# Reading the interface between a minibinder and a Rothia DUF4913 protein

The target was a Rothia protein containing DUF4913, a domain of unknown function; the sequence used may represent just one domain.

Target sequence: MSEFEEPFDEDEIDTVFPNAGEFVQSWLLPVFNRKANGRDVFWCPEWWKHPEAVFRLTSLWRSWEVARAEPATMGSWTRDQLDYHLQILMSSTGPFRYCSLTEHNSERYQRDTAALIKEPPPGVFDMLI

Starting minibinder, 92 residues: MSALARALLRGADRLEALDERLGRLGLKRLTPFGRSTIRQVRAYAESPDADDPEEGRSMAVLLATDTVFETARLRRNAPPDRRAELERVLGQ

Predicted structure:
Amino acid sequence: MSEFEEPFDEDEIDTVFPNAGEFVQSWLLPVFNRKANGRDVFWCPEWWKHPEAVFRLTSLWRSWEVARAEPATMGSWTRDQLDYHLQILMSSTGPFRYCSLTEHNSERYQRDTAALIKEPPPGVFDMLI
Amino acid sequence: MSALARALLRGADRLEALDERLGRLGLKRLTPFGRSTIRQVRAYAESPDADDPEEGRSMAVLLATDTVFETARLRRNAPPDRRAELERVLGQ
Repeated sequence: MSEFEEPFDEDEIDTVFPNAGEFVQSWLLPVFNRKANGRDVFWCPEWWKHPEAVFRLTSLWRSWEVARAEPATMGSWTRDQLDYHLQILMSSTGPFRYCSLTEHNSERYQRDTAALIKEPPPGVFDMLI
Repeated sequence: MSALARALLRGADRLEALDERLGRLGLKRLTPFGRSTIRQVRAYAESPDADDPEEGRSMAVLLATDTVFETARLRRNAPPDRRAELERVLGQ
């Protein structure tokens, strides 16, 4: 195996950004400035208050750090990671649906979450392996 | 400090202690991503914003996710002759 084809090792990466927050604020949003109109495309100025956003944007940061080791893969990363996750996050059914560019709003989101959860019958999952 | 912030700090401390034990034993350590999570959670838990339950829940998701991912990665990558030692460390 040539020295130029070594397998990638996550624990040896020297990250460009110290965390997802710096990645999003310093690079992602400035570089991919997508219009949020509050009608069918949404954003939240305090996105870190949404666990799904933290999960997805942290995943984006980490996959970007990995992808930059092979710059030719950035086109695939943009299509398969960035565009996919931003489409979900910014959609009218996504986590930012009750927010605007100036205001995080969680009350209706929390009611929607509660409505998704019905108490299962006792022991119903005990039949699963 | 809120109960959630205290729990997050305890969790970050446990993960940091794990990283230190792995290092002392010459085992593979946490990734830079896992260490970043420790720093973020600690910064939140020690901040004036530690009373915000929504940010706290986001930090809990981050910490829980990374704890699971890091331990799965450690198990997956453990040399066969070091697996019993790793499991003892993880059980702490």

The site ran from an acidic stretch of the target (D9 to D11), across a helix bearing F55, W61 and R62, to a region around W48, K49 and H104. The binder met it with helices 2 and 3 and nearby loops. All structures and outcomes were computed, not measured. Each mutant was built on the best design so far, the current lead, and compared with it.

## Around the binding face

The first mutant changed E to R at position 54, in binder helix 3. The glutamate had packed against the target's K49 and H104 and hydrogen-bonded to H104 and S106. When arginine was introduced, predicted binding declined sharply. No reliable pose emerged, plausibly because a long, positive side chain suited neither K49 nor those hydrogen bonds.

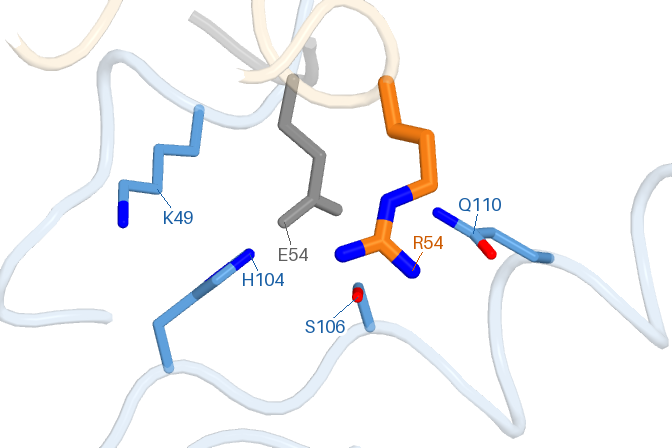
E to R at position 54, laid onto the earlier pose near target K49, H104 and S106, with the old side chain gray, the new one orange and target residues blue. These views use one predicted model apiece and draw its polar contacts as dashes; some don't hold up in repeat predictions, and the text doesn't count them.

Next came F to E at position 33, in helix 2, where the ring had lain against target E10, I13, T15, W61, R62 and E65. The mutation probably left the binder holding less tightly, according to the prediction. Glutamate still touched T15, W61 and R62, but sat near the like charge of E65. Repulsion and reduced nonpolar packing were likely costs.

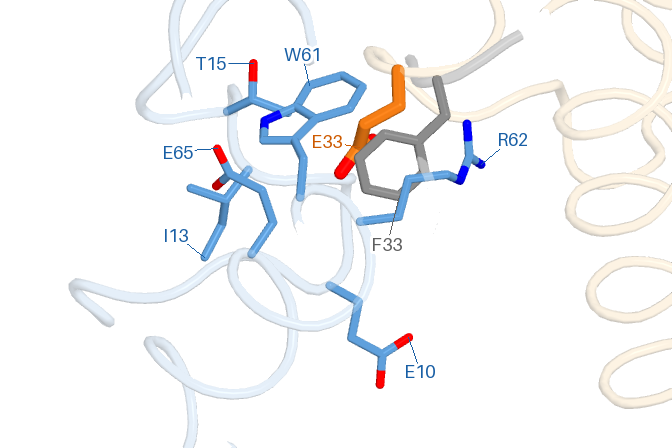
F to E at position 33, with target I13, T15, W61, R62 and E65.

A loop mutation changed K to R at position 28, whose lysine had formed salt bridges with target D9 and D11. With arginine in place, predicted binding stayed about level. Only the D11 bridge remained, suggesting that either positive residue could serve. The current lead kept lysine.

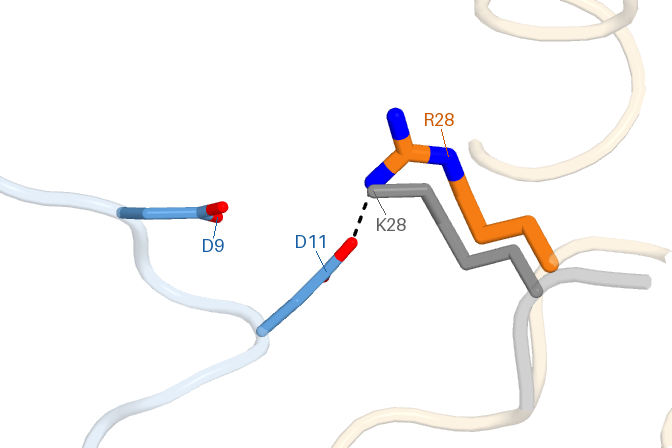
K to R at position 28, with target D9 and D11.

In helix 2, Q to R at position 40 replaced a glutamine resting against target N19. When this mutation entered the current lead, modelled binding declined. Arginine made no stable contact with the target, perhaps being too long to settle there.

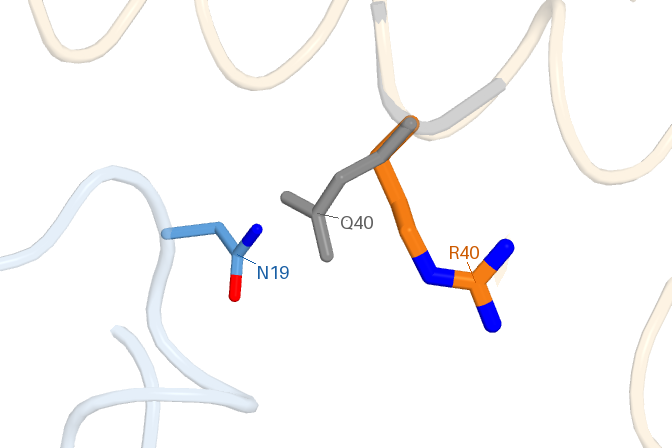
Q to R at position 40, with target N19.

## Helix 3 beside the target's K49 and H104

E to K at position 54 again replaced the glutamate that met target K49, H104 and S106. The prediction was that this left the binder less tightly bound. Lysine made a backbone hydrogen bond with target Q110, while binder E55 took over the bonds to H104 and S106. Binder D52 lost its salt bridge to K49. The positive charge seemed to have forced a less favorable arrangement.

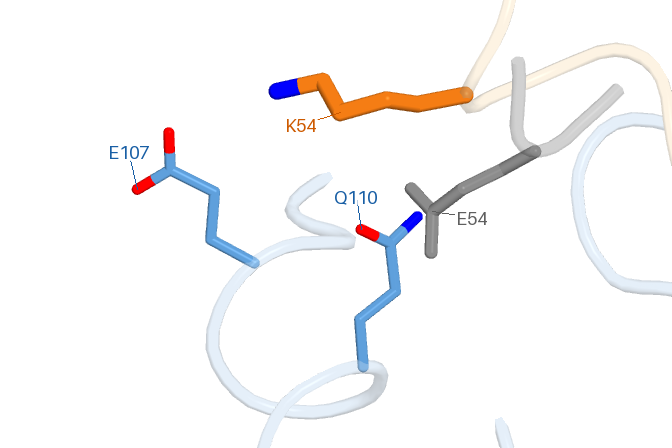
E to K at position 54, with the old binder laid onto the new pose, near target E107 and Q110.

The following mutant exchanged the same hydrogen-bonding glutamate for a ring, E to Y at position 54. With tyrosine in place, computed binding fell steeply, and the model found no convincing pose. Since tyrosine is neutral, positive charge could not be the whole problem here; bulk or loss of the acid probably mattered too.

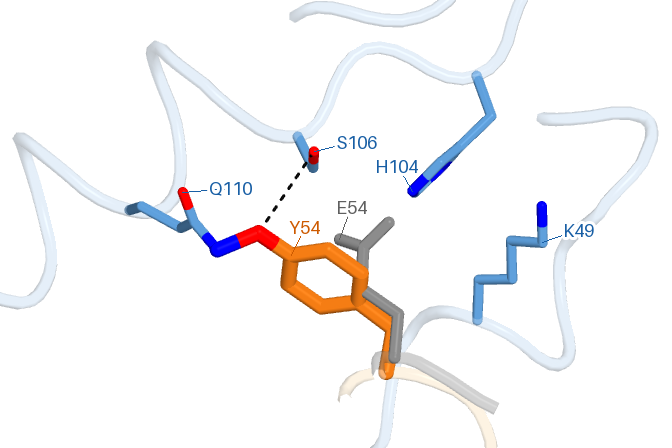
E to Y at position 54, with target K49, H104, S106 and Q110.

E to D at position 54 shortened the side chain facing target K49, H104 and S106 by one carbon. When aspartate was introduced, predicted binding improved. It kept the K49 packing and both hydrogen bonds. Binder S58 gained a hydrogen bond to the backbone of target H50, and F33 a backbone hydrogen bond with target R62. The shorter acid may have let the helix seat better. This mutant became the current lead.

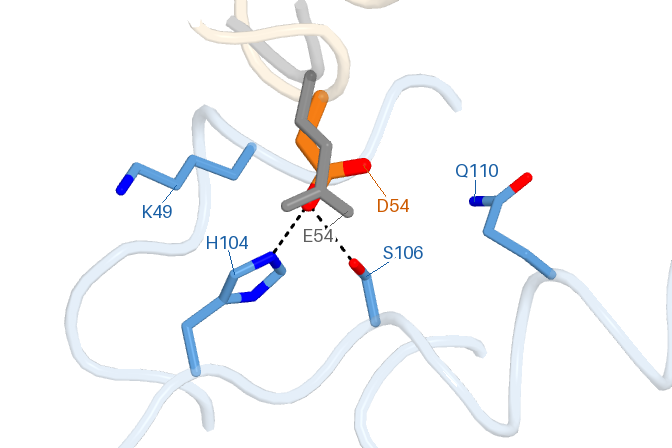
E to D at position 54, with target K49, H104, S106 and Q110.

## Along the target's central helix and its flanks

One mutant combined P to F at position 32 with R to H at position 57. The proline had packed against target I13, while the arginine had only grazed P51 and Q110. Together they were predicted to loosen binding. Phenylalanine lay against T15, histidine brushed P51, and binder V61 lost contact with target F55. The loss could not be assigned to either mutation alone.

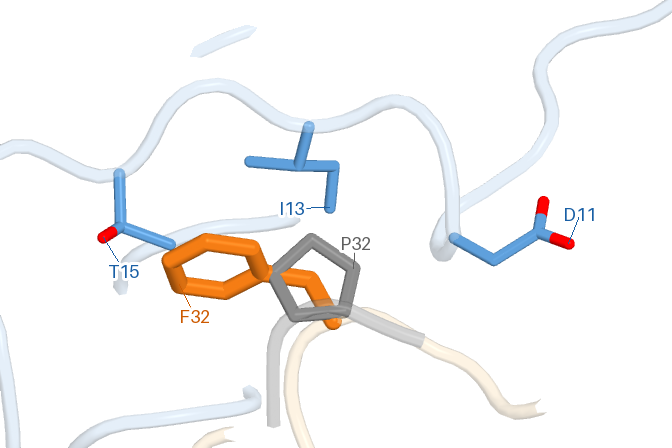
P to F at position 32, with target D11, I13 and T15.

D to A at position 66 replaced a helix 3 residue that formed a salt bridge with target R62. With alanine in place, modelled binding fell a long way. Alanine made no lasting contact, the binder shifted, and its F33 came away from target T15 and R62. The bridge had apparently helped position both helices.

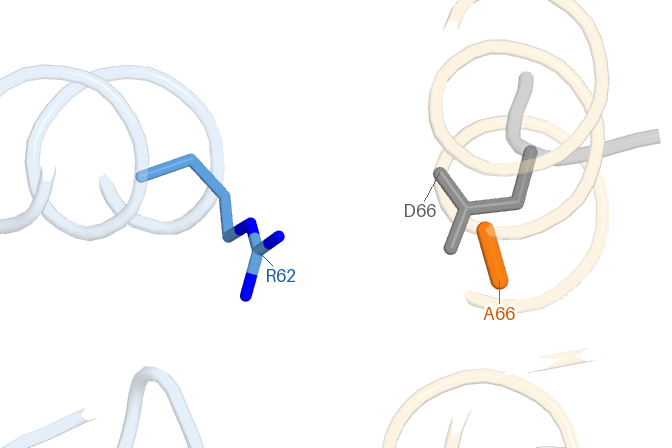
D to A at position 66, with target R62.

Earlier in that helix came S to I at position 58. The serine had hydrogen-bonded to the backbone of target W48 and H50 and packed against V54. When isoleucine was introduced, predicted binding declined severely, with no dependable pose. Isoleucine lacks a hydroxyl, and its branched side chain probably crowded the target's backbone.

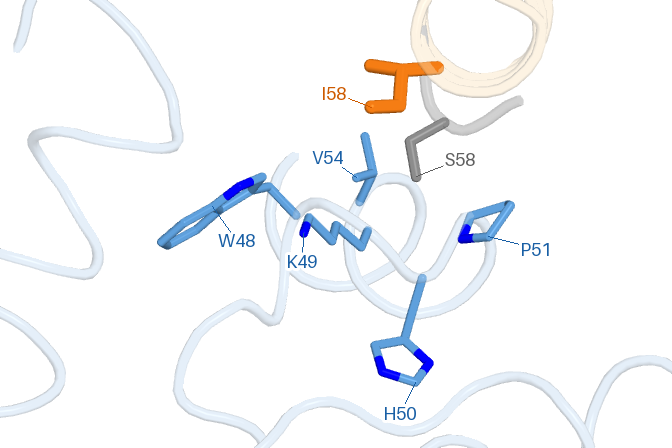
S to I at position 58, with target W48, K49, H50, P51 and V54.

E to F at position 55 altered a binder residue lying against target W48. By the prediction, this probably left the binder holding more tightly. Phenylalanine also packed on W48, and an aromatic ring was presumably a better partner for tryptophan than a carboxylate. Although F33 lost its backbone hydrogen bond with target R62, the mutant became the current lead.

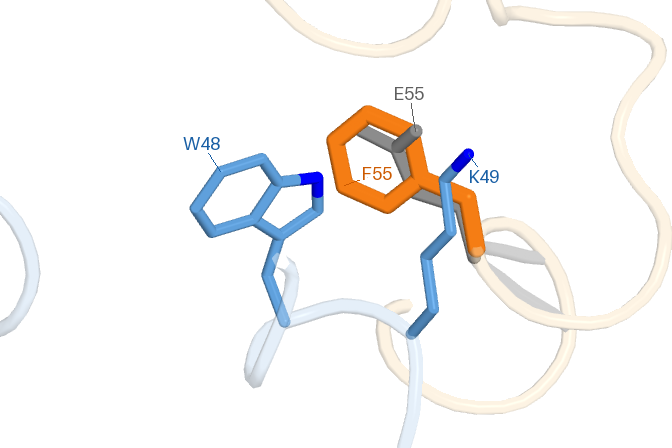
E to F at position 55, with target W48 and K49.

Farther along helix 3, F to E at position 69 accompanied R to H at position 73. The phenylalanine had made no consistent contact, and the arginine had formed a salt bridge with target D11. With both mutations in place, computed binding rose. E69 packed against target R62 and formed a salt bridge with it, as binder T37 lost its hydrogen bond there. H73 packed against D11 and hydrogen-bonded to it. Either could have supplied the gain, and both were carried forward.

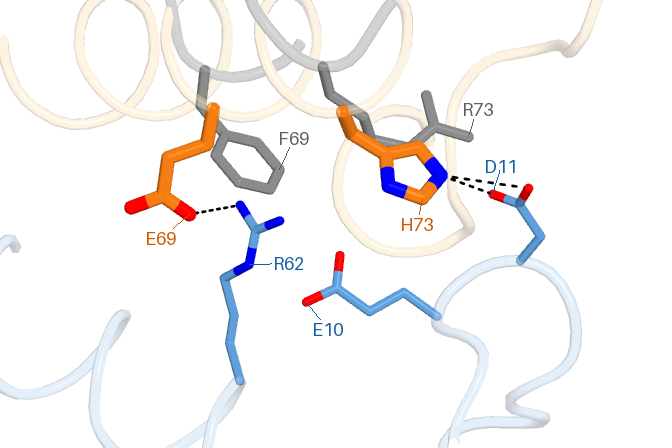
F to E at position 69 and R to H at position 73, with target E10, D11 and R62.

The next mutant paired S to G at position 58 with V to A at position 61. Serine had bonded to the target's W48 and H50 backbone, and valine had packed against target P51 and F55. When the pair was introduced, predicted binding declined sharply. Glycine only skimmed target V54, alanine scarcely reached target F55, and binder E69 lost its salt bridge. Lost hydrogen bonds, looser packing and glycine's tendency to destabilize helices could all have contributed.

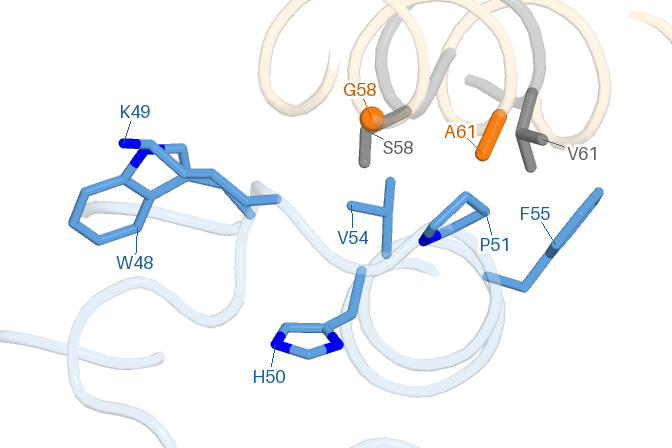
S to G at position 58 and V to A at position 61, with target W48, H50, P51, V54 and F55.

## Helix 2 against the target's W61 and N19

F to Y at position 33 came with S to V at position 58. The ring had contacted target T15, W61, R62 and E65, and the serine the W48 and H50 backbone. The pair was predicted to leave the binder far less tightly bound, and no trustworthy pose was found. Valine resembles the isoleucine tried earlier, making it a suspect, but this mutant could not separate the effects.

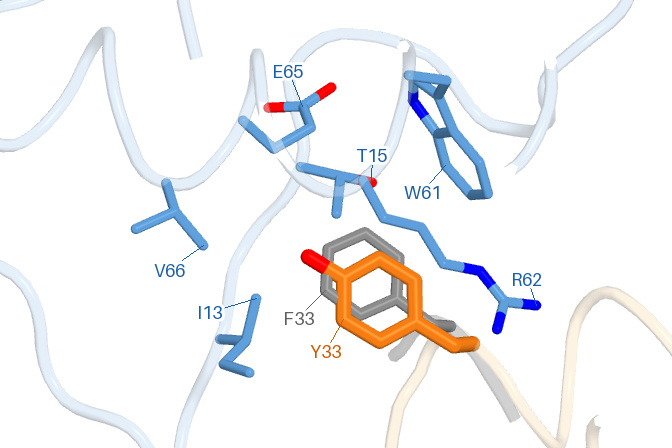
F to Y at position 33, with target I13, T15, W61, R62 and E65.

Another combined F to T at position 33 with D to A at position 66, replacing the ring against target W61 and an acid paired with R62. With these in place, modelled binding fell steeply. Threonine touched only W61, alanine found no steady partner, and the pose shifted, breaking binder D52's bridge to target K49. The alanine alone had already caused a large predicted loss, so threonine's share was unclear.

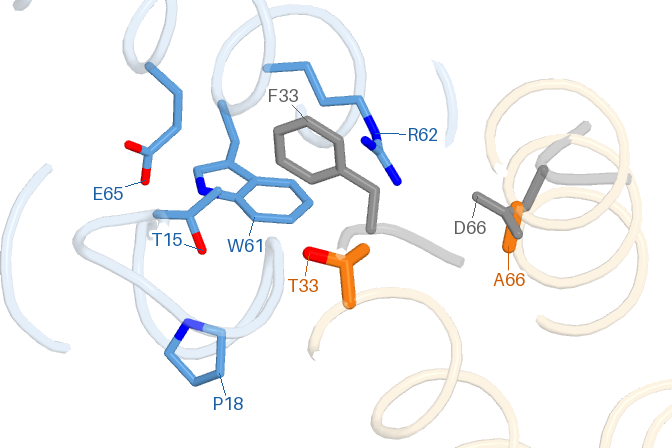
F to T at position 33 and D to A at position 66, with target T15, P18, W61, R62 and E65.

F to Y at position 33 was then made alone, adding a hydroxyl to the ring beside target T15, W61, R62 and E65. When it was introduced, predicted binding declined. Tyrosine touched I13 but no longer E65, and binder L62 and E69 lost their packing on target T58 and R62, respectively. The hydroxyl may have displaced the ring. This loss was milder than with valine at position 58, further implicating the valine.

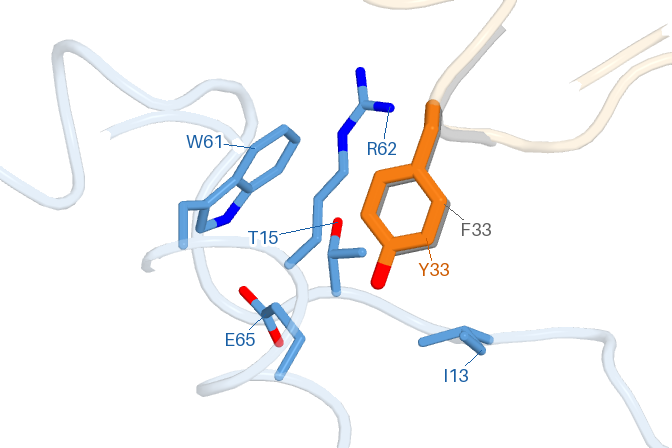
F to Y at position 33, with target I13, T15, W61, R62 and E65.

S to E at position 36 replaced a serine hydrogen-bonded to the backbone of target P18. The model indicated that this probably loosened binding. Glutamate packed on P18 and N19 and hydrogen-bonded to N19, but the backbone bond disappeared and binder Q40 lost N19. The longer side chain seemed to displace its neighbor.

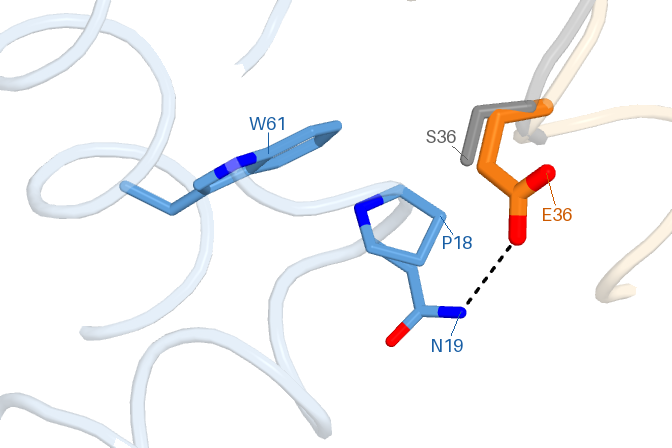
S to E at position 36, with target P18, N19 and W61.

Q to L at position 40 changed the glutamine packed against target N19. With leucine in place, computed binding fell. Leucine still touched N19, while binder E69 lost its packing on target R62. The contacts did not clearly explain the result, though a neutral, polar amide may have suited N19 better than leucine or arginine.

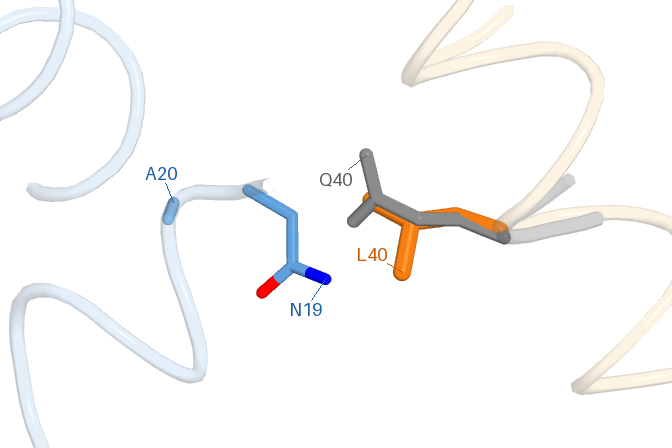
Q to L at position 40, with target N19 and A20.

## The whole interface

The best design carried E to D at position 54, E to F at position 55, F to E at position 69 and R to H at position 73. It was predicted to bind far better than the start, with a confidently modelled interface.

Final sequence: MSALARALLRGADRLEALDERLGRLGLKRLTPFGRSTIRQVRAYAESPDADDPDFGRSMAVLLATDTVEETAHLRRNAPPDRRAELERVLGQ

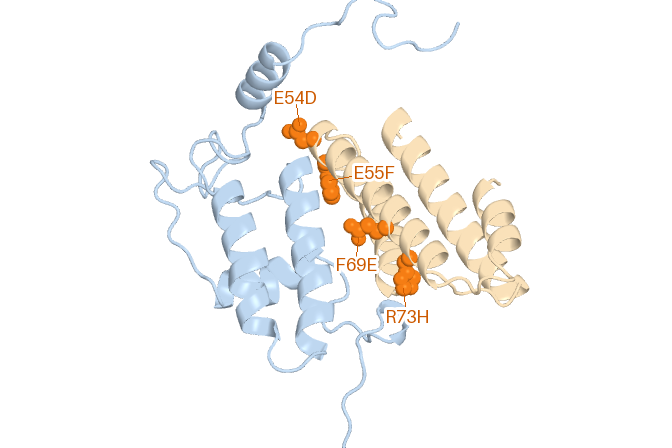
The final complex, with the target pale blue, the binder pale orange and side chains that differ from the start as orange spheres.

The predictions favored a short acid at binder position 54, facing target H104 and S106, and a small hydroxyl at position 58 to reach the W48 and H50 backbone. They favored phenylalanine at position 33 against target W61, and at position 55 against W48. Target R62 was best met by acids: D66 above all, joined by E69 and E70 in the final model. Serine at position 36 and glutamine at position 40 suited target P18 and N19. Near target D11, lysine or arginine served at position 28, and histidine fitted at position 73, though it was never tested alone.

The predictions argued against positive or bulky residues at position 54, branched nonpolar ones at position 58, and removing the acid at position 66. They also disfavored glutamate or tyrosine at position 33, glutamate at position 36, and arginine or leucine at position 40.